# Mutations at a nanobody's interface with Acinetobacter FtsK

A methionine, set in a loop between a proline and a pair of alanines, distinguished this site on the Acinetobacter DNA translocase FtsK. Neighbouring helices presented a tyrosine, serines and aspartates, so the nanobody faced both nonpolar and polar surface.

Target sequence: MDILEEDYQKAVAVVRKCLSGSVSNLQRKLYWGYGRAASAIDRMQDEFIVSPMAASGRRDVYPEETHELWKKLQAAKAQAVPEGFVLIKDDTKTVVAIERMVEQQVEASGMDSRRLERLDGWKIIEAAVKAQEPAND

Starting nanobody: QVQLQESGGGLVQAGGSLRLSCAASGTSISIITPGWYRQAPGKEREFVATISRRGRTFYADSVKGRFTISRDNAKNTVYLQMNSLKPEDTAVYYCAVVDYRNFDKLYWGQGTQVTVSS

In silico complex, binder last:
Amino acid sequence: MDILEEDYQKAVAVVRKCLSGSVSNLQRKLYWGYGRAASAIDRMQDEFIVSPMAASGRRDVYPEETHELWKKLQAAKAQAVPEGFVLIKDDTKTVVAIERMVEQQVEASGMDSRRLERLDGWKIIEAAVKAQEPAND
Amino acid sequence: QVQLQESGGGLVQAGGSLRLSCAASGTSISIITPGWYRQAPGKEREFVATISRRGRTFYADSVKGRFTISRDNAKNTVYLQMNSLKPEDTAVYYCAVVDYRNFDKLYWGQGTQVTVSS
Repeated sequence: MDILEEDYQKAVAVVRKCLSGSVSNLQRKLYWGYGRAASAIDRMQDEFIVSPMAASGRRDVYPEETHELWKKLQAAKAQAVPEGFVLIKDDTKTVVAIERMVEQQVEASGMDSRRLERLDGWKIIEAAVKAQEPAND
Repeated sequence: QVQLQESGGGLVQAGGSLRLSCAASGTSISIITPGWYRQAPGKEREFVATISRRGRTFYADSVKGRFTISRDNAKNTVYLQMNSLKPEDTAVYYCAVVDYRNFDKLYWGQGTQVTVSS
């Protein structure tokens, strides 16, 4: 269930304004059905706008800096590969060097908790390696 | 109506591995967001891992790189592979799913004990 970009941006604005990752709040504020509201929140979790659901049932709304860093990492992944391909050397030294570079950049910038930046580095490495493997049926 | 049955807990030495399973009924895990949570003695229940509808995985910092969440839609089952276990991983582990009829509520399993000895 894909959400239209226009609708998604409306939902993000509501989440940021209300500081609430609640599907119910989104439904009320936008007069949306469950499916559209849930799809918006699901995408926001994938894009580091809202956290996974805590045991309490709440979702944190991440600072905008967290989402901006995620966007920078997605753009860097796109720039680092030829059109239609992902290129990295499949050796341990290269993977470790990339991870260290990401961690150093995060620390030098004074950005958010190490948790989020380390996760992004691992995701870049995993995506690049998996994209080079043949599809497995 | 939604039922969750955890299994795979037990006693293991530090450095060991366990695989937890959560069989769901009354809902489809391909449509909902399942996750794993844990509660150590004297602490509040905390998030461990979840897998989104799009298949993206999320982990608490304390388990990242050691734990892997996965799902098998044909068996309607979600898994937590726990490697390199530490004594601080000792807890009751709960499977949970988001209740899409009450959008901000989790349905909980009964929990399974994981004990990691030093």

All structures and binding outcomes were computational predictions, and none was measured. Residues were numbered sequentially along each chain, without an antibody numbering scheme. Each trial mutated the nanobody and was compared with the reference, the best design up to that point.

## Trial 1: Asp104 to Thr

Asp104 in CDR3, which hydrogen-bonded to the target's Ser22 and Ser24, became threonine. The variant underperformed severely in silico and was discarded. It could not be placed reliably on the target, which suggested that a short, neutral side chain could not replace the carboxylate as a hydrogen-bond acceptor.

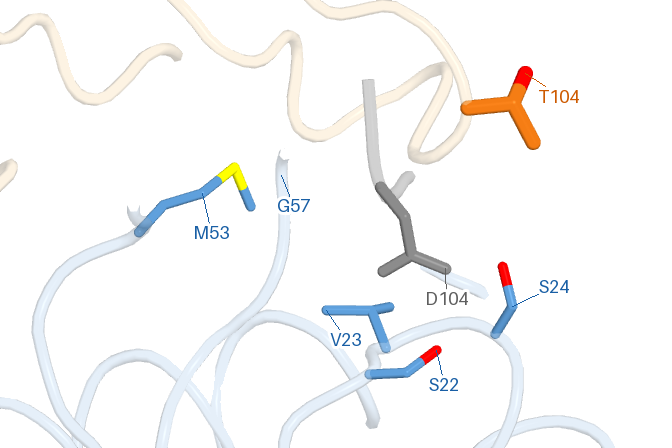
Asp104 (gray) to Thr (orange), overlaid on the reference pose, with target Ser22, Val23 and Ser24 in blue. Dashes in these pictures mark polar contacts in a single prediction; a bond that most other predictions lack is treated as absent in the text.

## Trial 2: Ser52 to Thr and Asp104 to His

Threonine replaced Ser52 in CDR2, a hydrogen-bond partner of target Asp46, while histidine replaced Asp104 beside the target's serines. The pair was computed to be highly unfavorable and was dropped. No dependable binding geometry emerged, and either mutation could have been responsible.

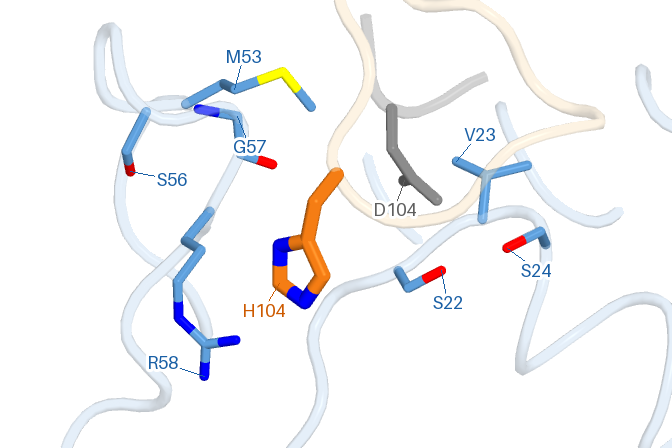
Asp104 to His, with target Ser22, Val23, Ser24 and Met53.

## Trial 3: Thr33 to Asp and Ser52 to Thr

Thr33 in CDR1, which grazed target Asp42, became aspartate, and Ser52, bonded to target Asp46, again became threonine. The result was far inferior by the score, so the starting design remained the reference. The variant's position was uncertain. Repulsion between the new aspartate and Asp42 was plausible, but could not be separated from the change at position 52.

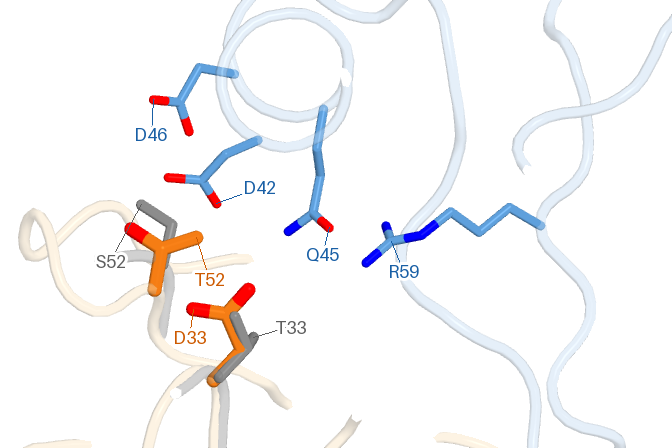
Thr33 to Asp and Ser52 to Thr, overlaid on the reference pose near target Asp42 and Asp46.

## Trial 4: Thr33 to Ser and Arg53 to Lys

Thr33, at the fringe of target Asp42, was shortened to serine, and Arg53 in CDR2, which rested against that aspartate, became lysine. This variant outperformed the reference in silico and replaced it. Both new residues only brushed Asp42, with Lys53 also skimming target Met1, while the binder's Phe103 exchanged contact with target Gln27 for Ala38. These small shifts did not clearly explain the gain.

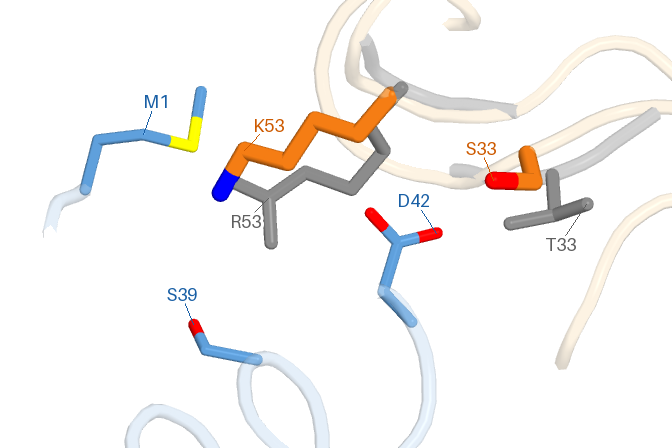
Thr33 to Ser and Arg53 to Lys, with target Met1, Ser39 and Asp42.

## Trial 5: Thr50 to Ser and Phe58 to Gln

In CDR2, Thr50 became serine and Phe58 glutamine. Both had lain against target Pro52, and Phe58 also against Gln45. The modelled interface deteriorated, and neither mutation was kept. Ser50 hydrogen-bonded to Gln45, while Gln58 bonded to its backbone and contacted target Phe48 and Pro52. Elsewhere, the binder's Leu106 lost contact with target Ala55. The added hydrogen bonds may not have repaid the cost of removing polar groups from water.

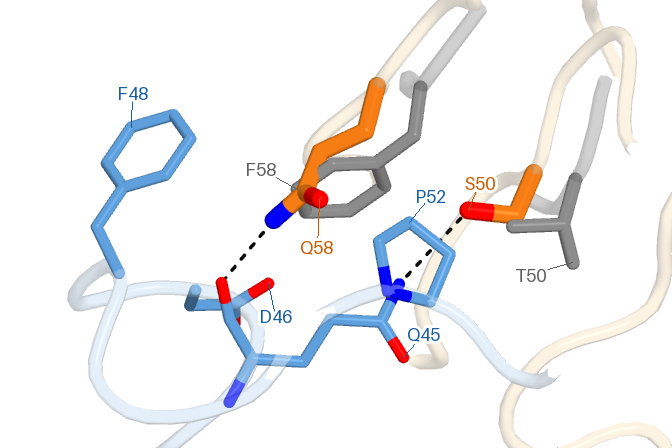
Thr50 to Ser and Phe58 to Gln, with target Gln45, Phe48 and Pro52.

## Trial 6: Arg56 to Ile

Arg56 in CDR2, in only glancing contact with target Asp46, Phe48 and Trp70, became isoleucine. The mutation was computed to be favorable and was carried forward. Ile56 settled against Asp46. Even beside an acidic residue, a compact side chain apparently served better than a long, flexible cation that formed no salt bridge.

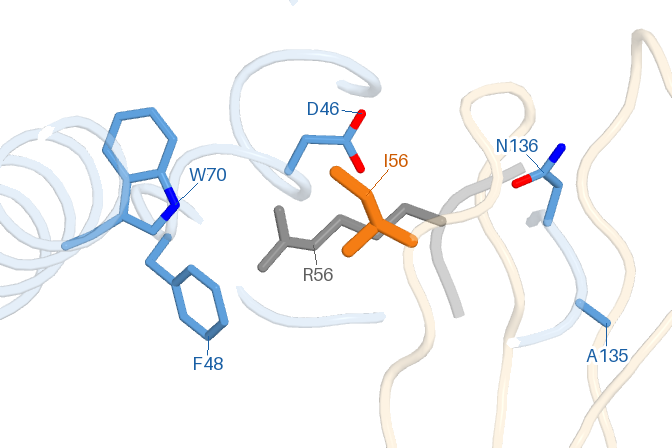
Arg56 to Ile, with target Asp46, Phe48 and Trp70.

## Trial 7: Val98 to Ser and Phe103 to Pro

In CDR3, serine replaced Val98, which scarcely reached target Met53, and proline replaced Phe103, which lay against target Val23, Tyr34 and Ala38. The modelled interface improved, and both mutations entered the reference.

Pro103 retained contact with Val23 and Tyr34, while Ser98 stayed peripheral. The binder's Tyr100 now leaned on Tyr34, and Ser33 and the backbone of Lys53 gained hydrogen bonds to target Asp42. Proline may have stiffened the loop in a useful shape, although its contribution was not isolated.

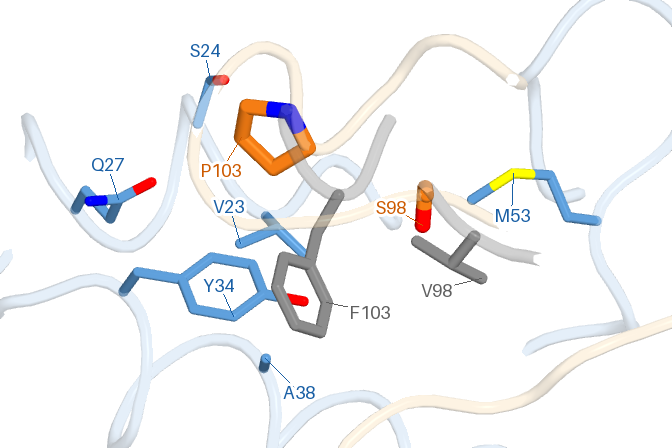
Val98 to Ser and Phe103 to Pro, with target Val23, Tyr34, Ala38 and Met53.

## Trial 8: Asp104 to Ser

Serine was substituted for Asp104, which by now bonded to the backbone of target Val23 and Ser24 as well as to the Ser22 and Ser24 side chains. The mutation was expected to hurt greatly and was rejected. As with threonine, no trustworthy complex was obtained. A lone hydroxyl probably could not satisfy this cluster of hydrogen-bond donors.

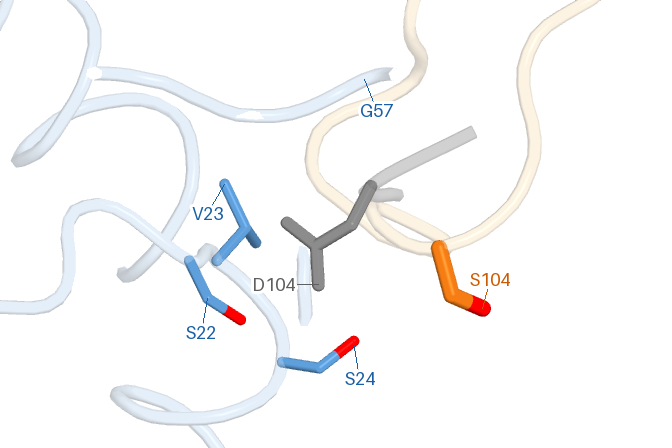
Asp104 to Ser, overlaid on the reference pose near target Ser22, Val23 and Ser24.

## Trial 9: Thr50 to Tyr and Asp104 to His

Thr50, against target Pro52, was enlarged to tyrosine, and Asp104, at the target's serines, became histidine. In silico the variant underperformed by a wide margin, leaving the reference unchanged. Its placement was unresolved. Losing the carboxylate was a likely cause, so little could be concluded about the tyrosine.

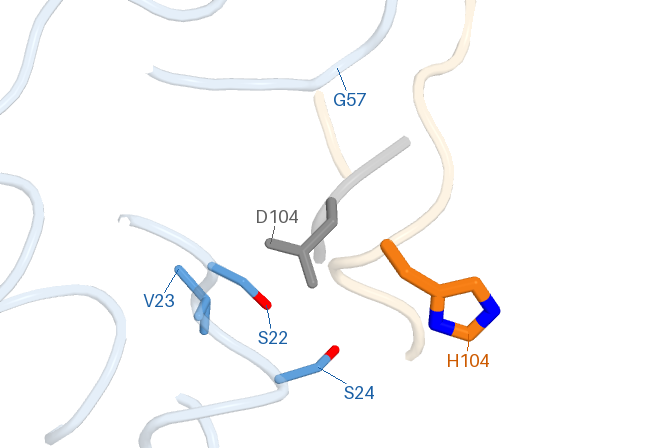
Asp104 to His, overlaid on the reference pose near target Ser22, Val23 and Ser24.

## Trial 10: Ile32 to Gln and Asp99 to Tyr

Ile32 in CDR1 and Asp99 in CDR3, each at the margin of target Tyr34, became glutamine and tyrosine respectively. The variant was about level by the score and was not adopted. Both new residues only skirted Tyr34, as Gln32 did target Ala38 and Asp42, although the binder's Lys53 gained packing against Asp42. The new contacts were perhaps too light to matter.

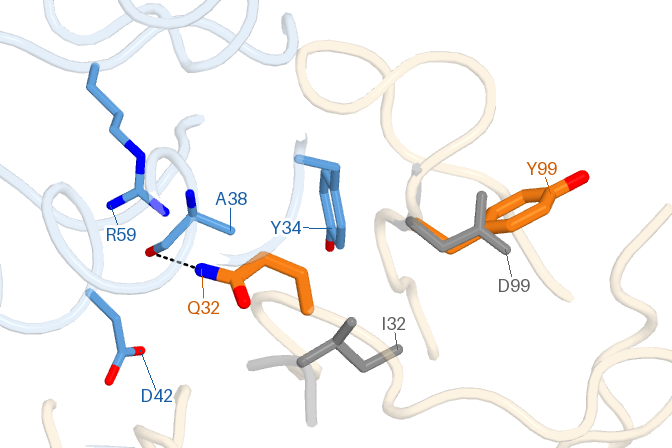
Ile32 to Gln and Asp99 to Tyr, with target Tyr34, Ala38 and Asp42.

## Trial 11: Lys53 to Arg

Lys53, whose backbone bonded to target Asp42, was returned to arginine. The reversal was computed to be roughly neutral, and lysine stayed. Arg53 kept the backbone bond, lay against Asp42 and added a hydrogen bond to target Ser39. The backbone interaction, available to either residue, seemed to matter more than these additions.

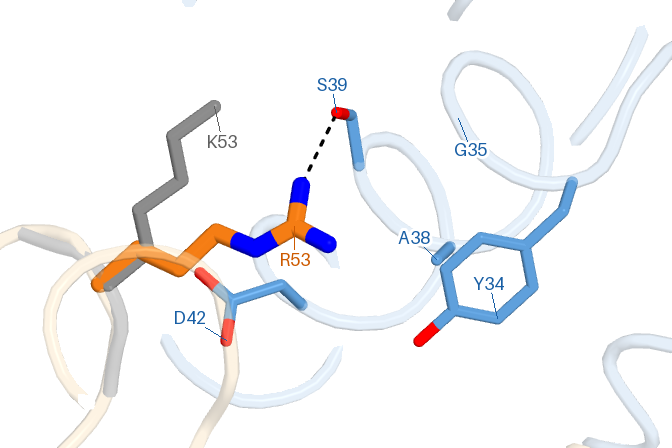
Lys53 to Arg, with target Ser39 and Asp42.

## Trial 12: Ser52 to Tyr and Lys53 to Arg

Ser52, the partner of target Asp46, became tyrosine, while Lys53, beside target Asp42, again became arginine. The combination was far inferior by the score and was set aside. No convincing arrangement on the target was found. Because arginine alone had been neutral, the tyrosine was the probable cause, its ring perhaps too large for the space beside Asp46.

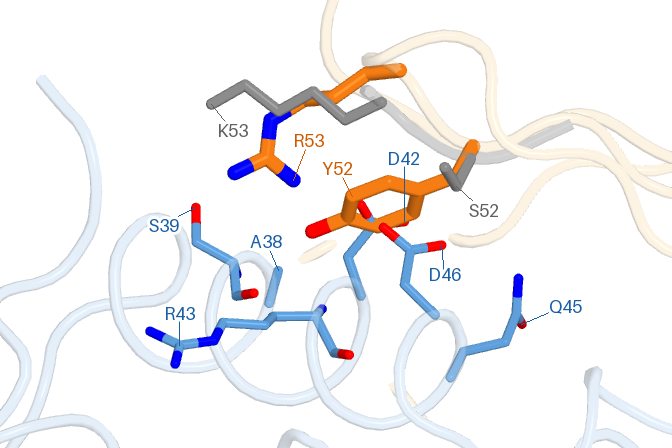
Ser52 to Tyr and Lys53 to Arg, overlaid on the reference pose near target Asp42 and Asp46.

## Trial 13: Phe58 to Ala

Phe58, which covered target Gln45, Phe48 and Pro52, was cut back to alanine. This was expected neither to help nor to hurt appreciably, and the reference stood. Ala58 hardly reached Pro52, so the ring appeared dispensable despite its contacts. The deterioration in trial 5 therefore more likely arose from introducing Ser50 or Gln58 than from removing the ring.

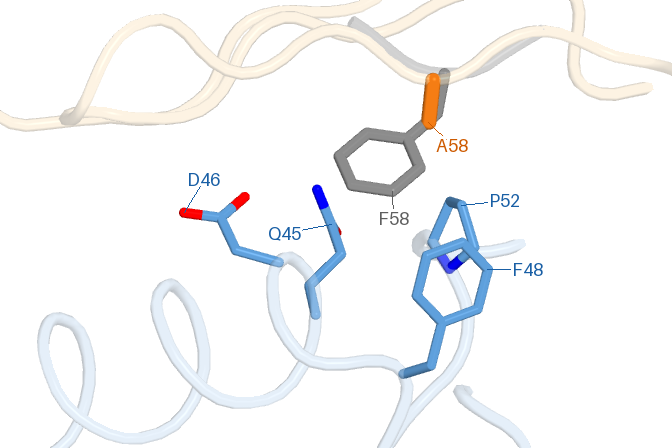
Phe58 to Ala, with target Gln45, Phe48 and Pro52.

## Trial 14: Ser52 to Thr and Leu106 to Phe

Threonine replaced Ser52 opposite target Asp46, and phenylalanine replaced Leu106 in CDR3, which sat against target Met53 and Ala55. The modelled interface deteriorated sharply, and both mutations were dropped. Yet Thr52 kept the hydrogen bond and pressed against Asp46, and Phe106 kept leucine's partners. The binder's Tyr37 did lose contact with target Ala54, hinting that added bulk at either position disturbed the fit.

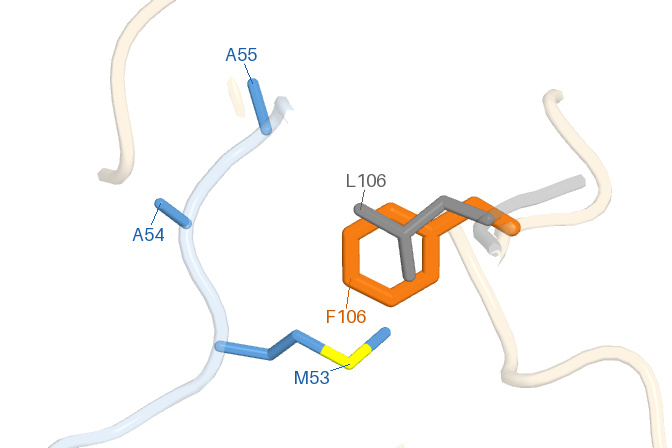
Leu106 to Phe, with target Met53, Ala54 and Ala55.

## Trial 15: Ile32 to Val and Asp99 to Trp

Ile32 and Asp99, both lightly touching target Tyr34, became valine and tryptophan respectively. The pair was computed to be strongly unfavorable and was not retained. Val32 still grazed Tyr34, Trp99 found no consistent partner, and the binder's Tyr37 lost its packing with target Ala54. These contacts did not explain so large a loss, particularly as glutamine and tyrosine had been tolerated here.

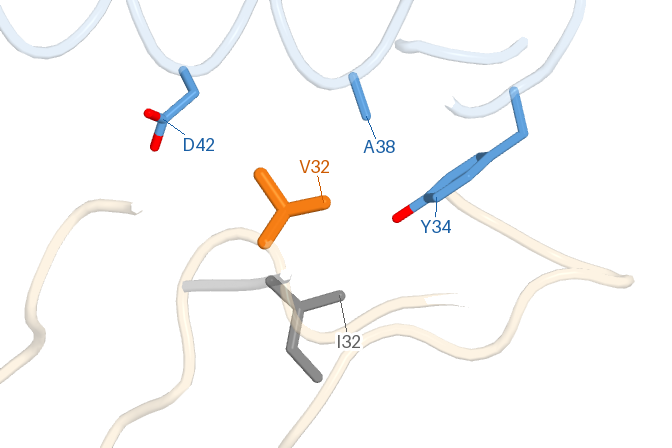
Ile32 to Val, with target Tyr34, Ala38 and Asp42.

## The resulting design and the target's preferences

The best design was the reference established in trial 7, which far outperformed the starting nanobody in silico and had a confidently predicted interface. It carried Thr33 to Ser, Arg53 to Lys, Arg56 to Ile, Val98 to Ser and Phe103 to Pro.

Final nanobody: QVQLQESGGGLVQAGGSLRLSCAASGTSISIISPGWYRQAPGKEREFVATISKRGITFYADSVKGRFTISRDNAKNTVYLQMNSLKPEDTAVYYCAVSDYRNPDKLYWGQGTQVTVSS

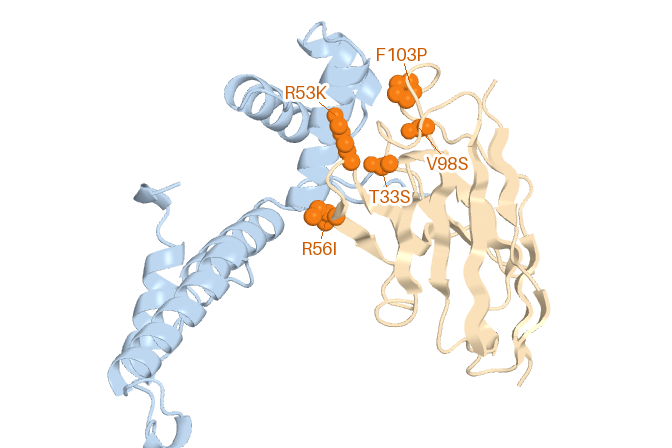
The final complex, with the target pale blue, the binder pale orange and the mutated side chains as orange spheres.

The predictions most clearly favored aspartate at binder position 104, facing target Ser22, Val23 and Ser24. Along the target's acidic helix, they favored a small hydroxyl side chain at 52 and isoleucine at 56 against Asp46, which also formed a salt bridge with the binder's Arg54. Target Asp42 was met by Ser33 and the backbone of residue 53, where lysine and arginine served about equally.

Nonpolar and aromatic side chains completed the modelled interface. The binder's Tyr100 and Pro103 lay against target Tyr34, while Thr50, Leu106 and the unmutated framework residues Tyr37, Arg45, Phe47 and Trp108 enclosed the target loop from Pro52 to Ala55. Position 58 did not need a ring. The predictions argued against replacing Asp104, against enlarging Ser52 (although it was never mutated alone), and against assuming that additional hydrogen bonds would improve a design.